# Fitting a nanobody to a Tim44-like domain

The surface this binder covers is mostly beta sheet, with a helix along one edge and a mix of aromatic, aliphatic and acidic side chains. It belongs to a Tim44-like domain protein from Acetobacteraceae, and the binder is a 121-residue nanobody. Nothing here is measured: all structures and effects on binding are a model's predictions.

Target sequence: MQVGQADFAAFERNLQAVNAAWSRGDAEALARLSTPEMLRYFTNDLQDLKARGWRNETRDVRLESGDLAEAWGENGQEFATVAMRFSLIDVTRDSSGAVVEGDPQARQTVTEIWTFTRQPGQDWLLSAIQQAA

Starting nanobody: QVQLVESGGGLVQAGGSLRLSCAASGFTFDIIFMRWYRQAPGKEREWVAAINVIFGFEYYADSVKGRFTISRDNAKNTVYLQMNSLKPEDTAVYYCNVLAVTSYELFANYWGQGTQVTVSA

Predicted complex (target, then binder):
């Protein structure tokens, strides 16, 4: 299995779309971008935020670099594990709109390990996210 | 020192079961996946199963789906492969594998020495 420029473009589009959908709490959009099991974790986390009256705003996402750790699996189920270095504005607000975490004026840079999966003839879906130590 | 030690291989008749274990030690950095691979004589090494260490999501190659189960002891870095309804074509050396990220945001594969599984007709 070979991962090329088209695949990296798909990973970047997924990064952008996931952050946008997460920011607006759009579970239907997240369902089109991720595996069912990963979606469950997204929706649980969104429910926890909603219960607190909080919303996590992620915007102005920019992929700084993507480095393939490994493409693996088999023809029937392919995986790509990628180090995604990206920058964004990341702020959490309460129900009144007041900032409870983060800074709406400060761009931060993070590195996360994103694993994508696909079956033959289908688009890459986000399967897992892990923080880099 | 990172070490992966497999055990539980052996000779079994078709239709039988075996349980493989892999004890991982010496990891001071993030593990992403613990995986099983196998290699039959004259063939390339092939992926069998994987478990994501954060979420516990399990993935299986089509040839083993429904017959093999990967699991992990959360208190230890130990992964298991329960192999049921074994077939002669499952005969191979089975390797434990870890995909990890090191302290310099570099990725590394770690491999065990392998354990032989032989399934007789």
């Amino acid at each position: 299995m070979q991962v090329g420029q088209a695949d990296f473009a798909a990973f970047e589009r997924n990064l952008q779309a996931v952050n946008a959908a997460w920011s607006r709490g759009d579970a239907e959009a997240l369902a089109r971008l991720s595996t069912p099991e990963m979606l469950r974790y997204f929706t649980n986390d969104l429910q926890d935020l909603k219960a607190r009256g909080w919303r996590n705003e992620t915007r102005d996402v920019r992929l700084e670099s993507g480095d393939l750790a490994e493409a693996w699996g088999e023809n029937g189920q392919e995986f790509a594990t990628v180090a995604m270095r990206f920058s964004l504005i990341d702020v959490t607000r309460d129900s009144s709109g007041a900032v409870v975490e983060g800074d709406p004026q400060a761009r931060q840079t993070v590195t996360e390990i994103w694993t994508f999966t696909r079956q033959p003839g289908q688009d890459w879906l986000l399967s897992a996210i892990q923080q880099a130590a | 020192q990172v070490q992966l030690v497999e055990s539980g291989g052996g000779l079994v008749q078709a239709g039988g079961s075996l349980r493989l274990s892999c004890a991982a030690s010496g990891f001071t950095f993030d593990i992403i996946f613990m995986r099983w691979y196998r290699q039959a004589p004259g063939k390339e090494r092939e992926w069998v199963a994987a478990i994501n260490v954060i979420f516990g999501f399990e993935y299986y190659a089509d040839s083993v789906k429904g017959r093999f189960t990967i699991s992990r002891d959360n208190a230890k870095n130990t992964v298991y492969l329960q192999m049921n309804s074994l077939k002669p074509e499952d005969t191979a050396v089975y390797y434990c594998n870890v995909l990890a990220v090191t302290s310099y945001e570099l990725f590394a594969n770690y491999w065990g020495q392998g354990t032989q599984v032989t399934v007789s007709a």

Residues are numbered sequentially along each chain, not by an antibody scheme. The binder's variable loops are CDR1, CDR2 and CDR3. Each mutant is made from, and compared with, the running best, initially the starting nanobody.

## The helix edge and the open sheet

Q: What consequence does Phe55Tyr with Ala108Tyr have for binding?

A: Predicted binding becomes stronger, and both mutations carry forward. In CDR2, Tyr55 keeps the ring's contacts with target Met38, Tyr41 and Ala128 and adds a hydrogen bond to the Ile129 backbone. CDR3 position 108 makes no lasting contact before or after. The new hydroxyl at 55 is a plausible cause, though neither mutation is tested alone.

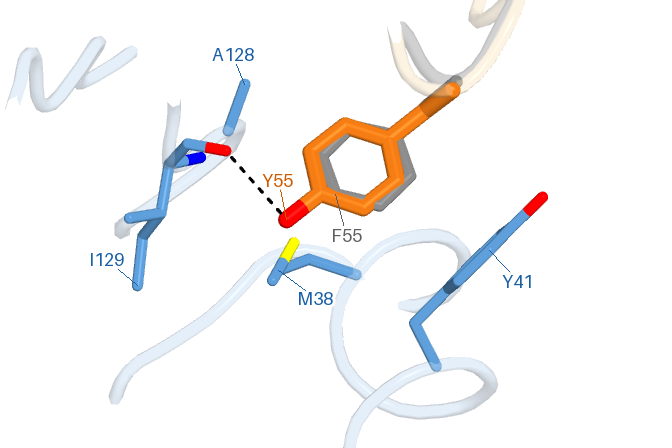
Phe55Tyr beside target Met38, Tyr41, Ala128 and Ile129, with the old side chain gray, the new one orange and target residues blue. Each close-up shows one of several predicted models, with close polar atoms joined by dashes; the text follows the consensus of the predictions, so the two can differ.

Q: Would the mutant with Leu99Arg and Phe107Leu be a stronger or a weaker candidate?

A: Far weaker, the model suggests. Both sit in CDR3. Arg99 leaves target Thr81 for Trp72 and the Ala71 backbone, while Leu107 trades target Ala69, Ala83 and Ile113 for Glu70 and Ala71. The binder shifts, perhaps because a charge and a smaller side chain suit this largely nonpolar patch poorly.

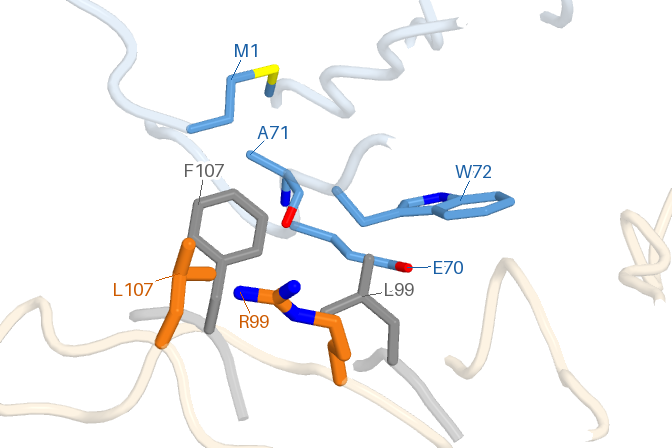
Leu99Arg and Phe107Leu near target Glu70, Ala71 and Trp72, with the old binder overlaid on the new pose.

Q: Does Phe33Asn with Phe107Ile strengthen or weaken the complex?

A: It greatly weakens the predicted complex, and the binder cannot be placed reliably. In the running best, CDR1's Phe33 rests against target Trp72 and Thr115, and Phe107 covers target Ala69, Ala83 and Ile113. Removing both rings probably sacrifices too much nonpolar contact.

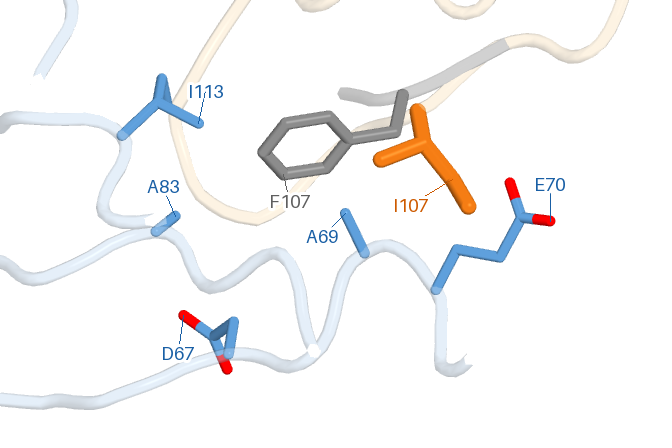
Phe107Ile overlaid on the earlier pose, near target Ala69, Ala83 and Ile113.

Q: Weaker or stronger: the binder with Val101Leu and Glu105Lys?

A: Much weaker, by prediction. In CDR3, Leu101 reaches target Ile113 and Ala132, where valine only grazes Ile113. Lys105 loses glutamate's hydrogen bond and packing with target Thr111. Either the charge reversal or the bulk at 101 could be responsible.

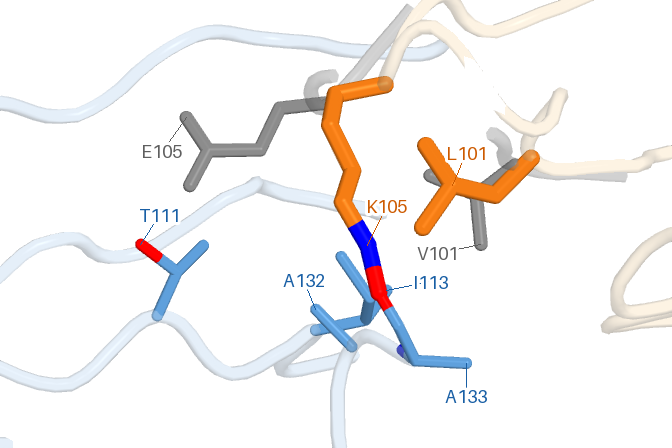
Val101Leu and Glu105Lys near target Thr111, Ile113 and Ala132.

Q: I need a binder at least as good as the running best. Does Val53Leu with Phe107Tyr clear that bar?

A: No, it is predicted to fall far short. The binder docks differently, with Tyr107 against target Thr35, Pro36 and Leu39, hydrogen bonding to the Ser34 and Thr35 backbone. CDR2 position 53 loses its faint touch on target Gln130. A hydroxyl may be unwelcome in the ring's former nonpolar site.

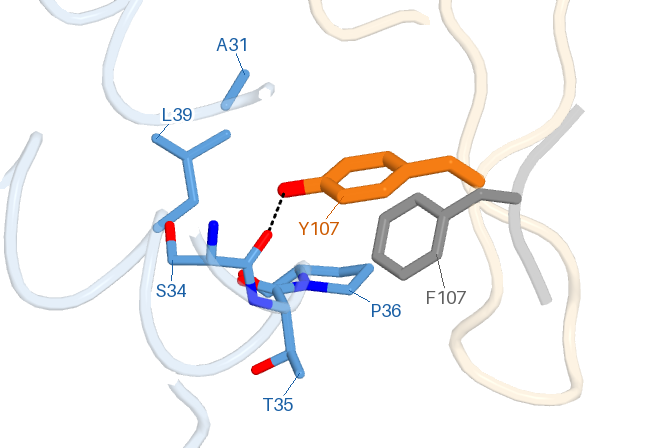
Phe107Tyr near target Ser34, Thr35, Pro36 and Leu39, with the old binder overlaid on the new pose.

## CDR2 and its neighbors

Q: What does Phe57Tyr with Phe107Arg do to binding?

A: Modelled binding becomes much weaker. Tyr57 stays on target Glu37 and bonds to its backbone, but leaves Met38 and Tyr41 on the same helix. Arg107 finds no stable partner on the sheet. Lost nonpolar packing at both sites is a likely explanation.

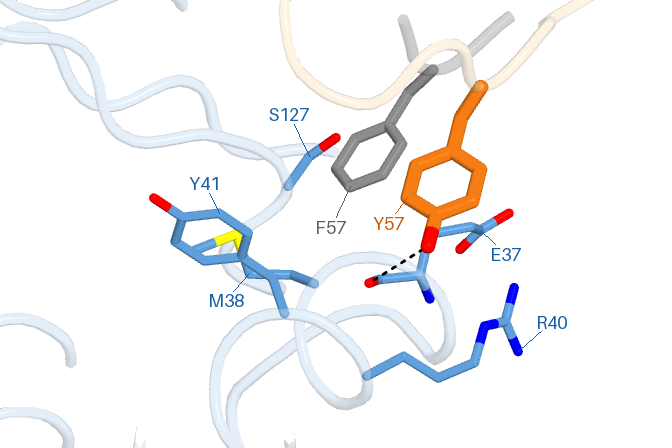
Phe57Tyr beside target Glu37, Met38 and Tyr41.

Q: Would Ala50Met with Tyr55Trp make a stronger or a weaker candidate?

A: A far weaker one, the prediction indicates, with no dependable binding arrangement. Binder Ala50 normally sits against target Trp72, where methionine may lack room. Tryptophan at 55 also adds bulk, and lacks the hydroxyl that reaches target Ile129.

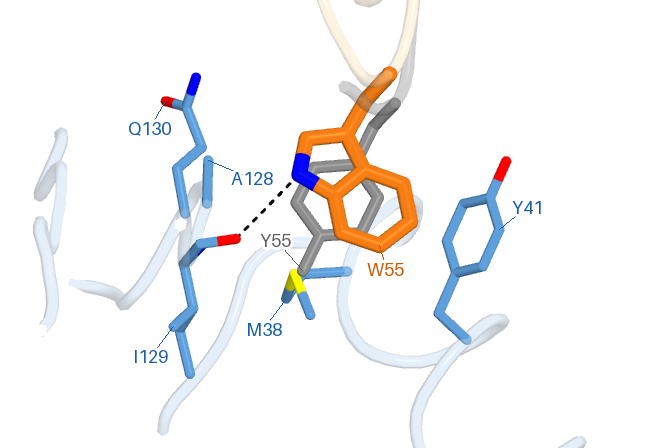
Tyr55Trp near target Met38, Tyr41, Ala128 and Ile129.

Q: Do Arg35Lys and Phe57Trp strengthen or weaken the complex?

A: They weaken it sharply in the model. CDR1's Lys35 keeps the salt bridge to target Glu70 and the contact with Trp72, and Trp57 keeps target Glu37, Met38 and Tyr41. These contacts do not explain the drop. Elsewhere, binder Ile31 loses its backbone bond to target Gln130 and binder Ala50 leaves target Trp72, suggesting a disturbed fit.

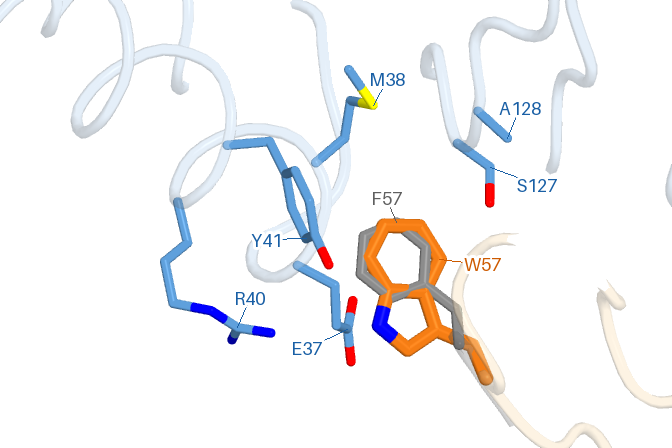
Phe57Trp beside target Glu37, Met38 and Tyr41.

Q: Weaker or stronger: the binder with Ile32Gln and Tyr55Met?

A: Weaker, as computed. CDR1's Gln32 stays on target Gln130, reaches Ala128 and gains hydrogen bonds to Thr115 and the Ile113 backbone. Met55, however, abandons all of tyrosine's partners for target Arg40, and binder Asp30 loses target Ala133. New polar bonds, which must replace bonds to water, apparently fail to compensate.

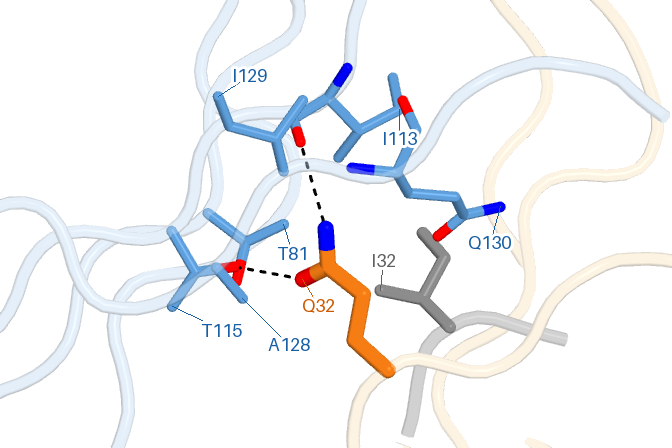
Ile32Gln among target Ile113, Thr115, Ala128 and Gln130.

Q: Is the mutant with Tyr55Met and Phe107Ile at least as good as the running best?

A: No, its predicted binding falls far short. This time Met55 stays against target Met38, Tyr41 and Ala128, and its backbone bonds to Tyr41, but the Ile129 bond is gone. Ile107 retains only target Ala69. Being hydrophobic seems insufficient without the shape of a ring at one or both sites.

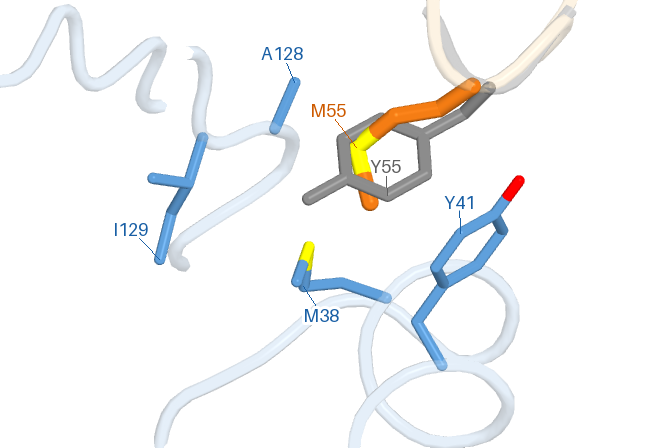
Tyr55Met beside target Met38, Tyr41, Ala128 and Ile129.

Q: What consequence do Tyr55Lys and Tyr59Leu have for binding?

A: It is expected to become far weaker, and no trustworthy pose emerges. Lysine brings a charge to the site on target Met38, Tyr41 and Ala128. Leucine cannot reproduce Tyr59's hydrogen bond to target Ser127, beside Phe79. Either change could unseat CDR2.

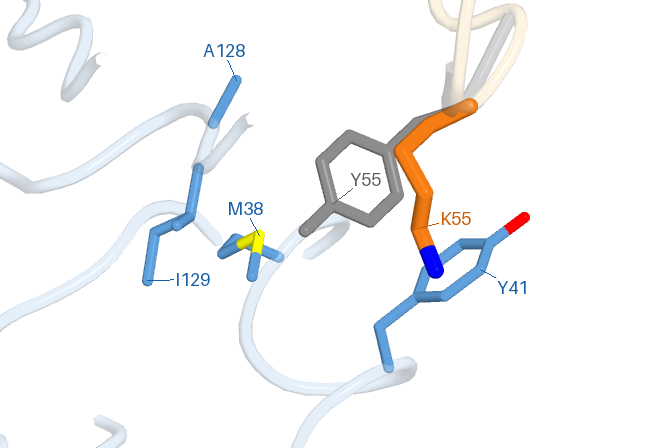
Tyr55Lys overlaid on the earlier pose, near target Met38, Tyr41, Ala128 and Ile129.

Q: Would the mutant with Ile31Thr and Ala50Trp be a stronger or a weaker candidate?

A: Much weaker according to the model, which cannot settle on a placement. CDR1's Ile31 bonds to target Gln130 through its backbone, as threonine could in principle. Crowding of target Trp72 by the large side chain at 50 is the likelier problem, in keeping with the Ala50Met mutant.

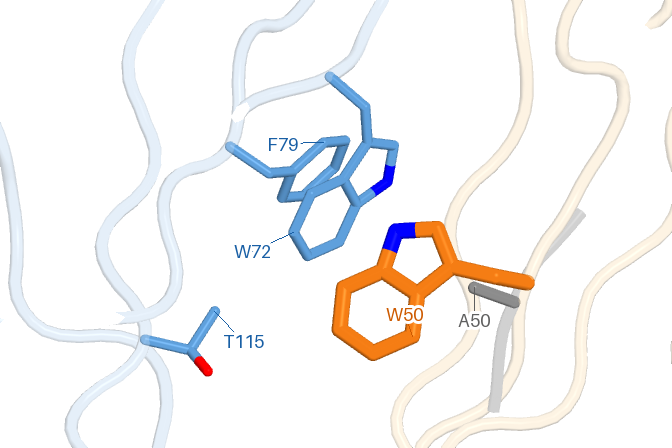
Ala50Trp near target Trp72, Phe79 and Thr115.

## CDR3 and the rim of the sheet

Q: Does Thr102Asp with Glu105Ala strengthen or weaken the complex?

A: It strengthens the predicted complex, and both mutations join the running best. Position 102 goes from no lasting contact to brushing target Ala132. Ala105 gives up the hydrogen bond to target Thr111 and only skims Thr111 and Ala83. The contacts do not account for the gain, but they show that this bond is dispensable here.

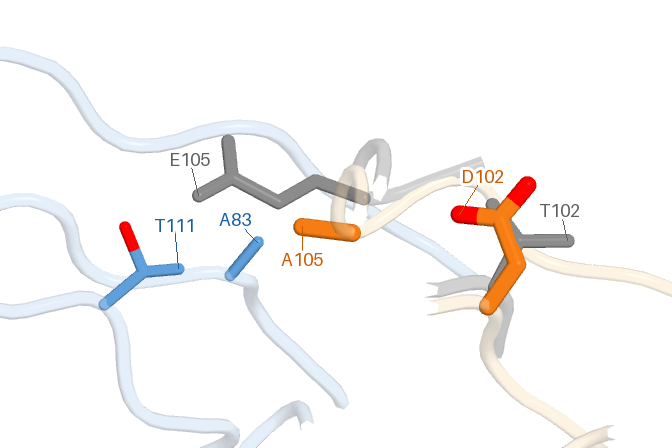
Thr102Asp and Glu105Ala with target Ala83 and Thr111.

Q: Weaker or stronger: the binder with Val101Met and Asn109Arg?

A: Weaker, the model predicts. Met101 adds target Ala132 to its Ile113 contact. Arg109 replaces a hydrogen bond to target Glu70 with a salt bridge and also bonds to the Ala69 backbone. The richer contacts leave the loss unexplained, though immobilizing long, flexible side chains may cost more than it returns.

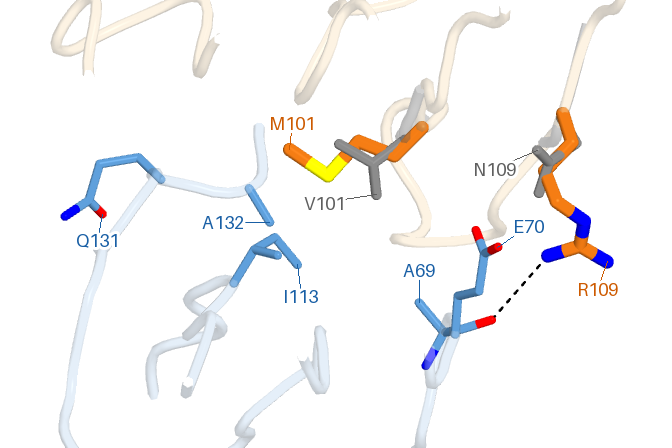
Val101Met and Asn109Arg near target Ala69, Glu70, Ile113 and Ala132.

## Between helix and sheet

Q: I need to match the running best or beat it. Does Phe57Asn with Leu99Phe manage that?

A: No, predicted binding falls short. Asn57 keeps target Glu37 and bonds to Thr35 and the Ser127 backbone, but loses Met38 and Tyr41. Phe99 keeps target Thr81 and adds Glu70. Polar bonds may be a poor substitute for a ring against the helix.

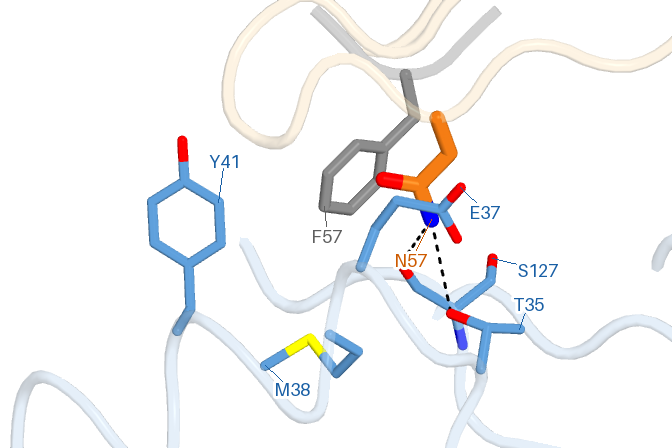
Phe57Asn among target Thr35, Glu37, Met38, Tyr41 and Ser127.

Q: What happens to binding with Ile32Thr and Val101Ile?

A: Computed binding becomes weaker. Thr32 still touches target Gln130 and now hydrogen bonds to it, while Ile101 keeps valine's contact with target Ile113. The contacts offer no clear cause. Together with the Ile32Gln mutant, this hints that position 32 prefers a nonpolar side chain.

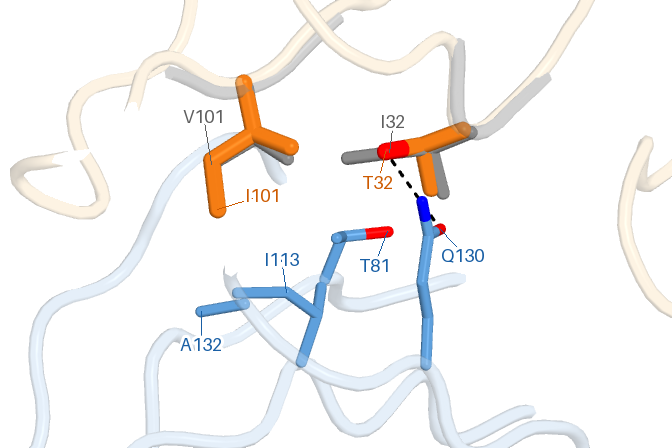
Ile32Thr and Val101Ile near target Ile113 and Gln130.

Q: Would Phe57Tyr with Tyr59Leu give a stronger or a weaker candidate?

A: A far weaker one, by prediction. Tyr57 again leaves target Met38 and Tyr41, now lying against Glu37 and Ala128 and bonding to Ser127. Leu59 keeps target Phe79 but loses its own Ser127 bond. Moving that bond to position 57 apparently does not repay the lost helix packing.

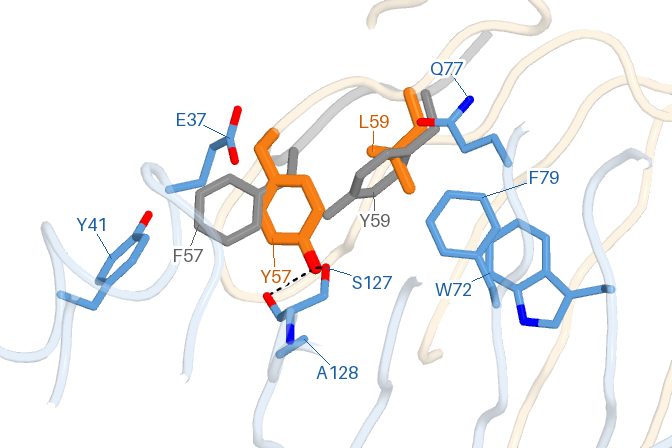
Phe57Tyr and Tyr59Leu near target Glu37, Phe79, Ser127 and Ala128.

Q: Do Tyr55Ile and Asn109Gly strengthen or weaken the complex?

A: They greatly weaken the modelled complex. Ile55 retains target Tyr41 and Ala128 but loses Met38 and the Ile129 bond. Gly109 has no side chain to bond with target Glu70 and may also loosen CDR3. Both losses could contribute.

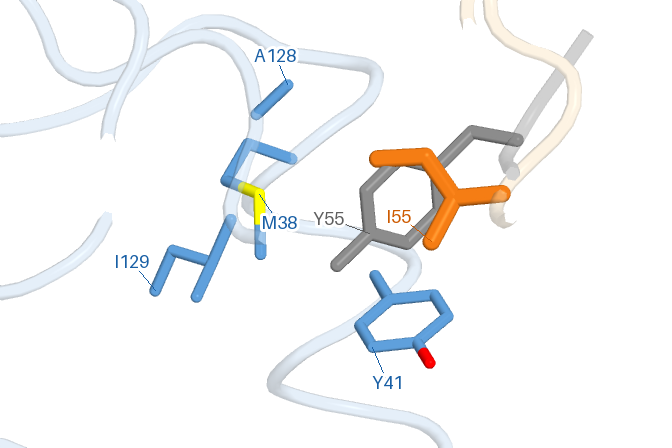
Tyr55Ile beside target Met38, Tyr41, Ala128 and Ile129.

## The whole interface

The best design carries Phe55Tyr, Thr102Asp, Glu105Ala and Ala108Tyr, and is predicted to bind far better than the starting nanobody.

Final nanobody: QVQLVESGGGLVQAGGSLRLSCAASGFTFDIIFMRWYRQAPGKEREWVAAINVIYGFEYYADSVKGRFTISRDNAKNTVYLQMNSLKPEDTAVYYCNVLAVDSYALFYNYWGQGTQVTVSA

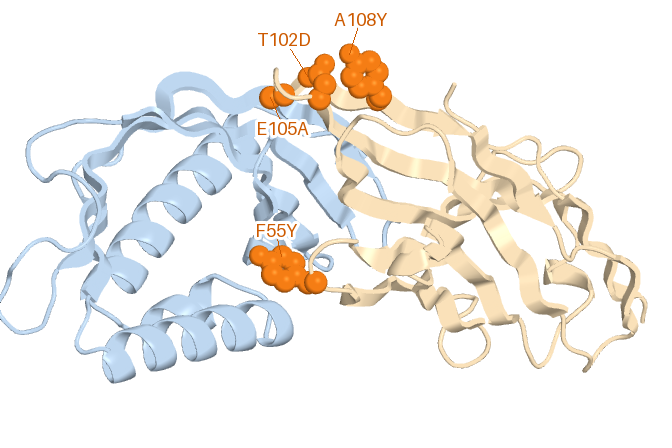
The final complex, with the target pale blue, the binder pale orange and side chains that differ from the start as orange spheres.

Because the mutations come in pairs, preferences at single positions remain inferences. At the helix edge, the predictions favor binder Tyr55 and Phe57 against target Met38 and Tyr41, with the tyrosine also bonding to the target's Ile129 backbone. On the sheet, they favor binder Phe107 over target Ala69, Ala83 and Ile113, and binder Tyr59 at target Phe79 and Ser127. Around target Trp72, the favored binder keeps a ring at 33 and a small alanine at 50. It meets target Glu70 with Arg35 and Asn109, and target Gln130 with nonpolar Ile32 and the backbone of Ile31.

The predictions disfavor mutants that enlarge binder position 50, make 32 polar, put positive charge at 55, 99, 105, 107 or 109, or replace Tyr55, Phe57 or Phe107, even with other aromatics. They favor keeping these fitted rings over trading their packing for extra hydrogen bonds.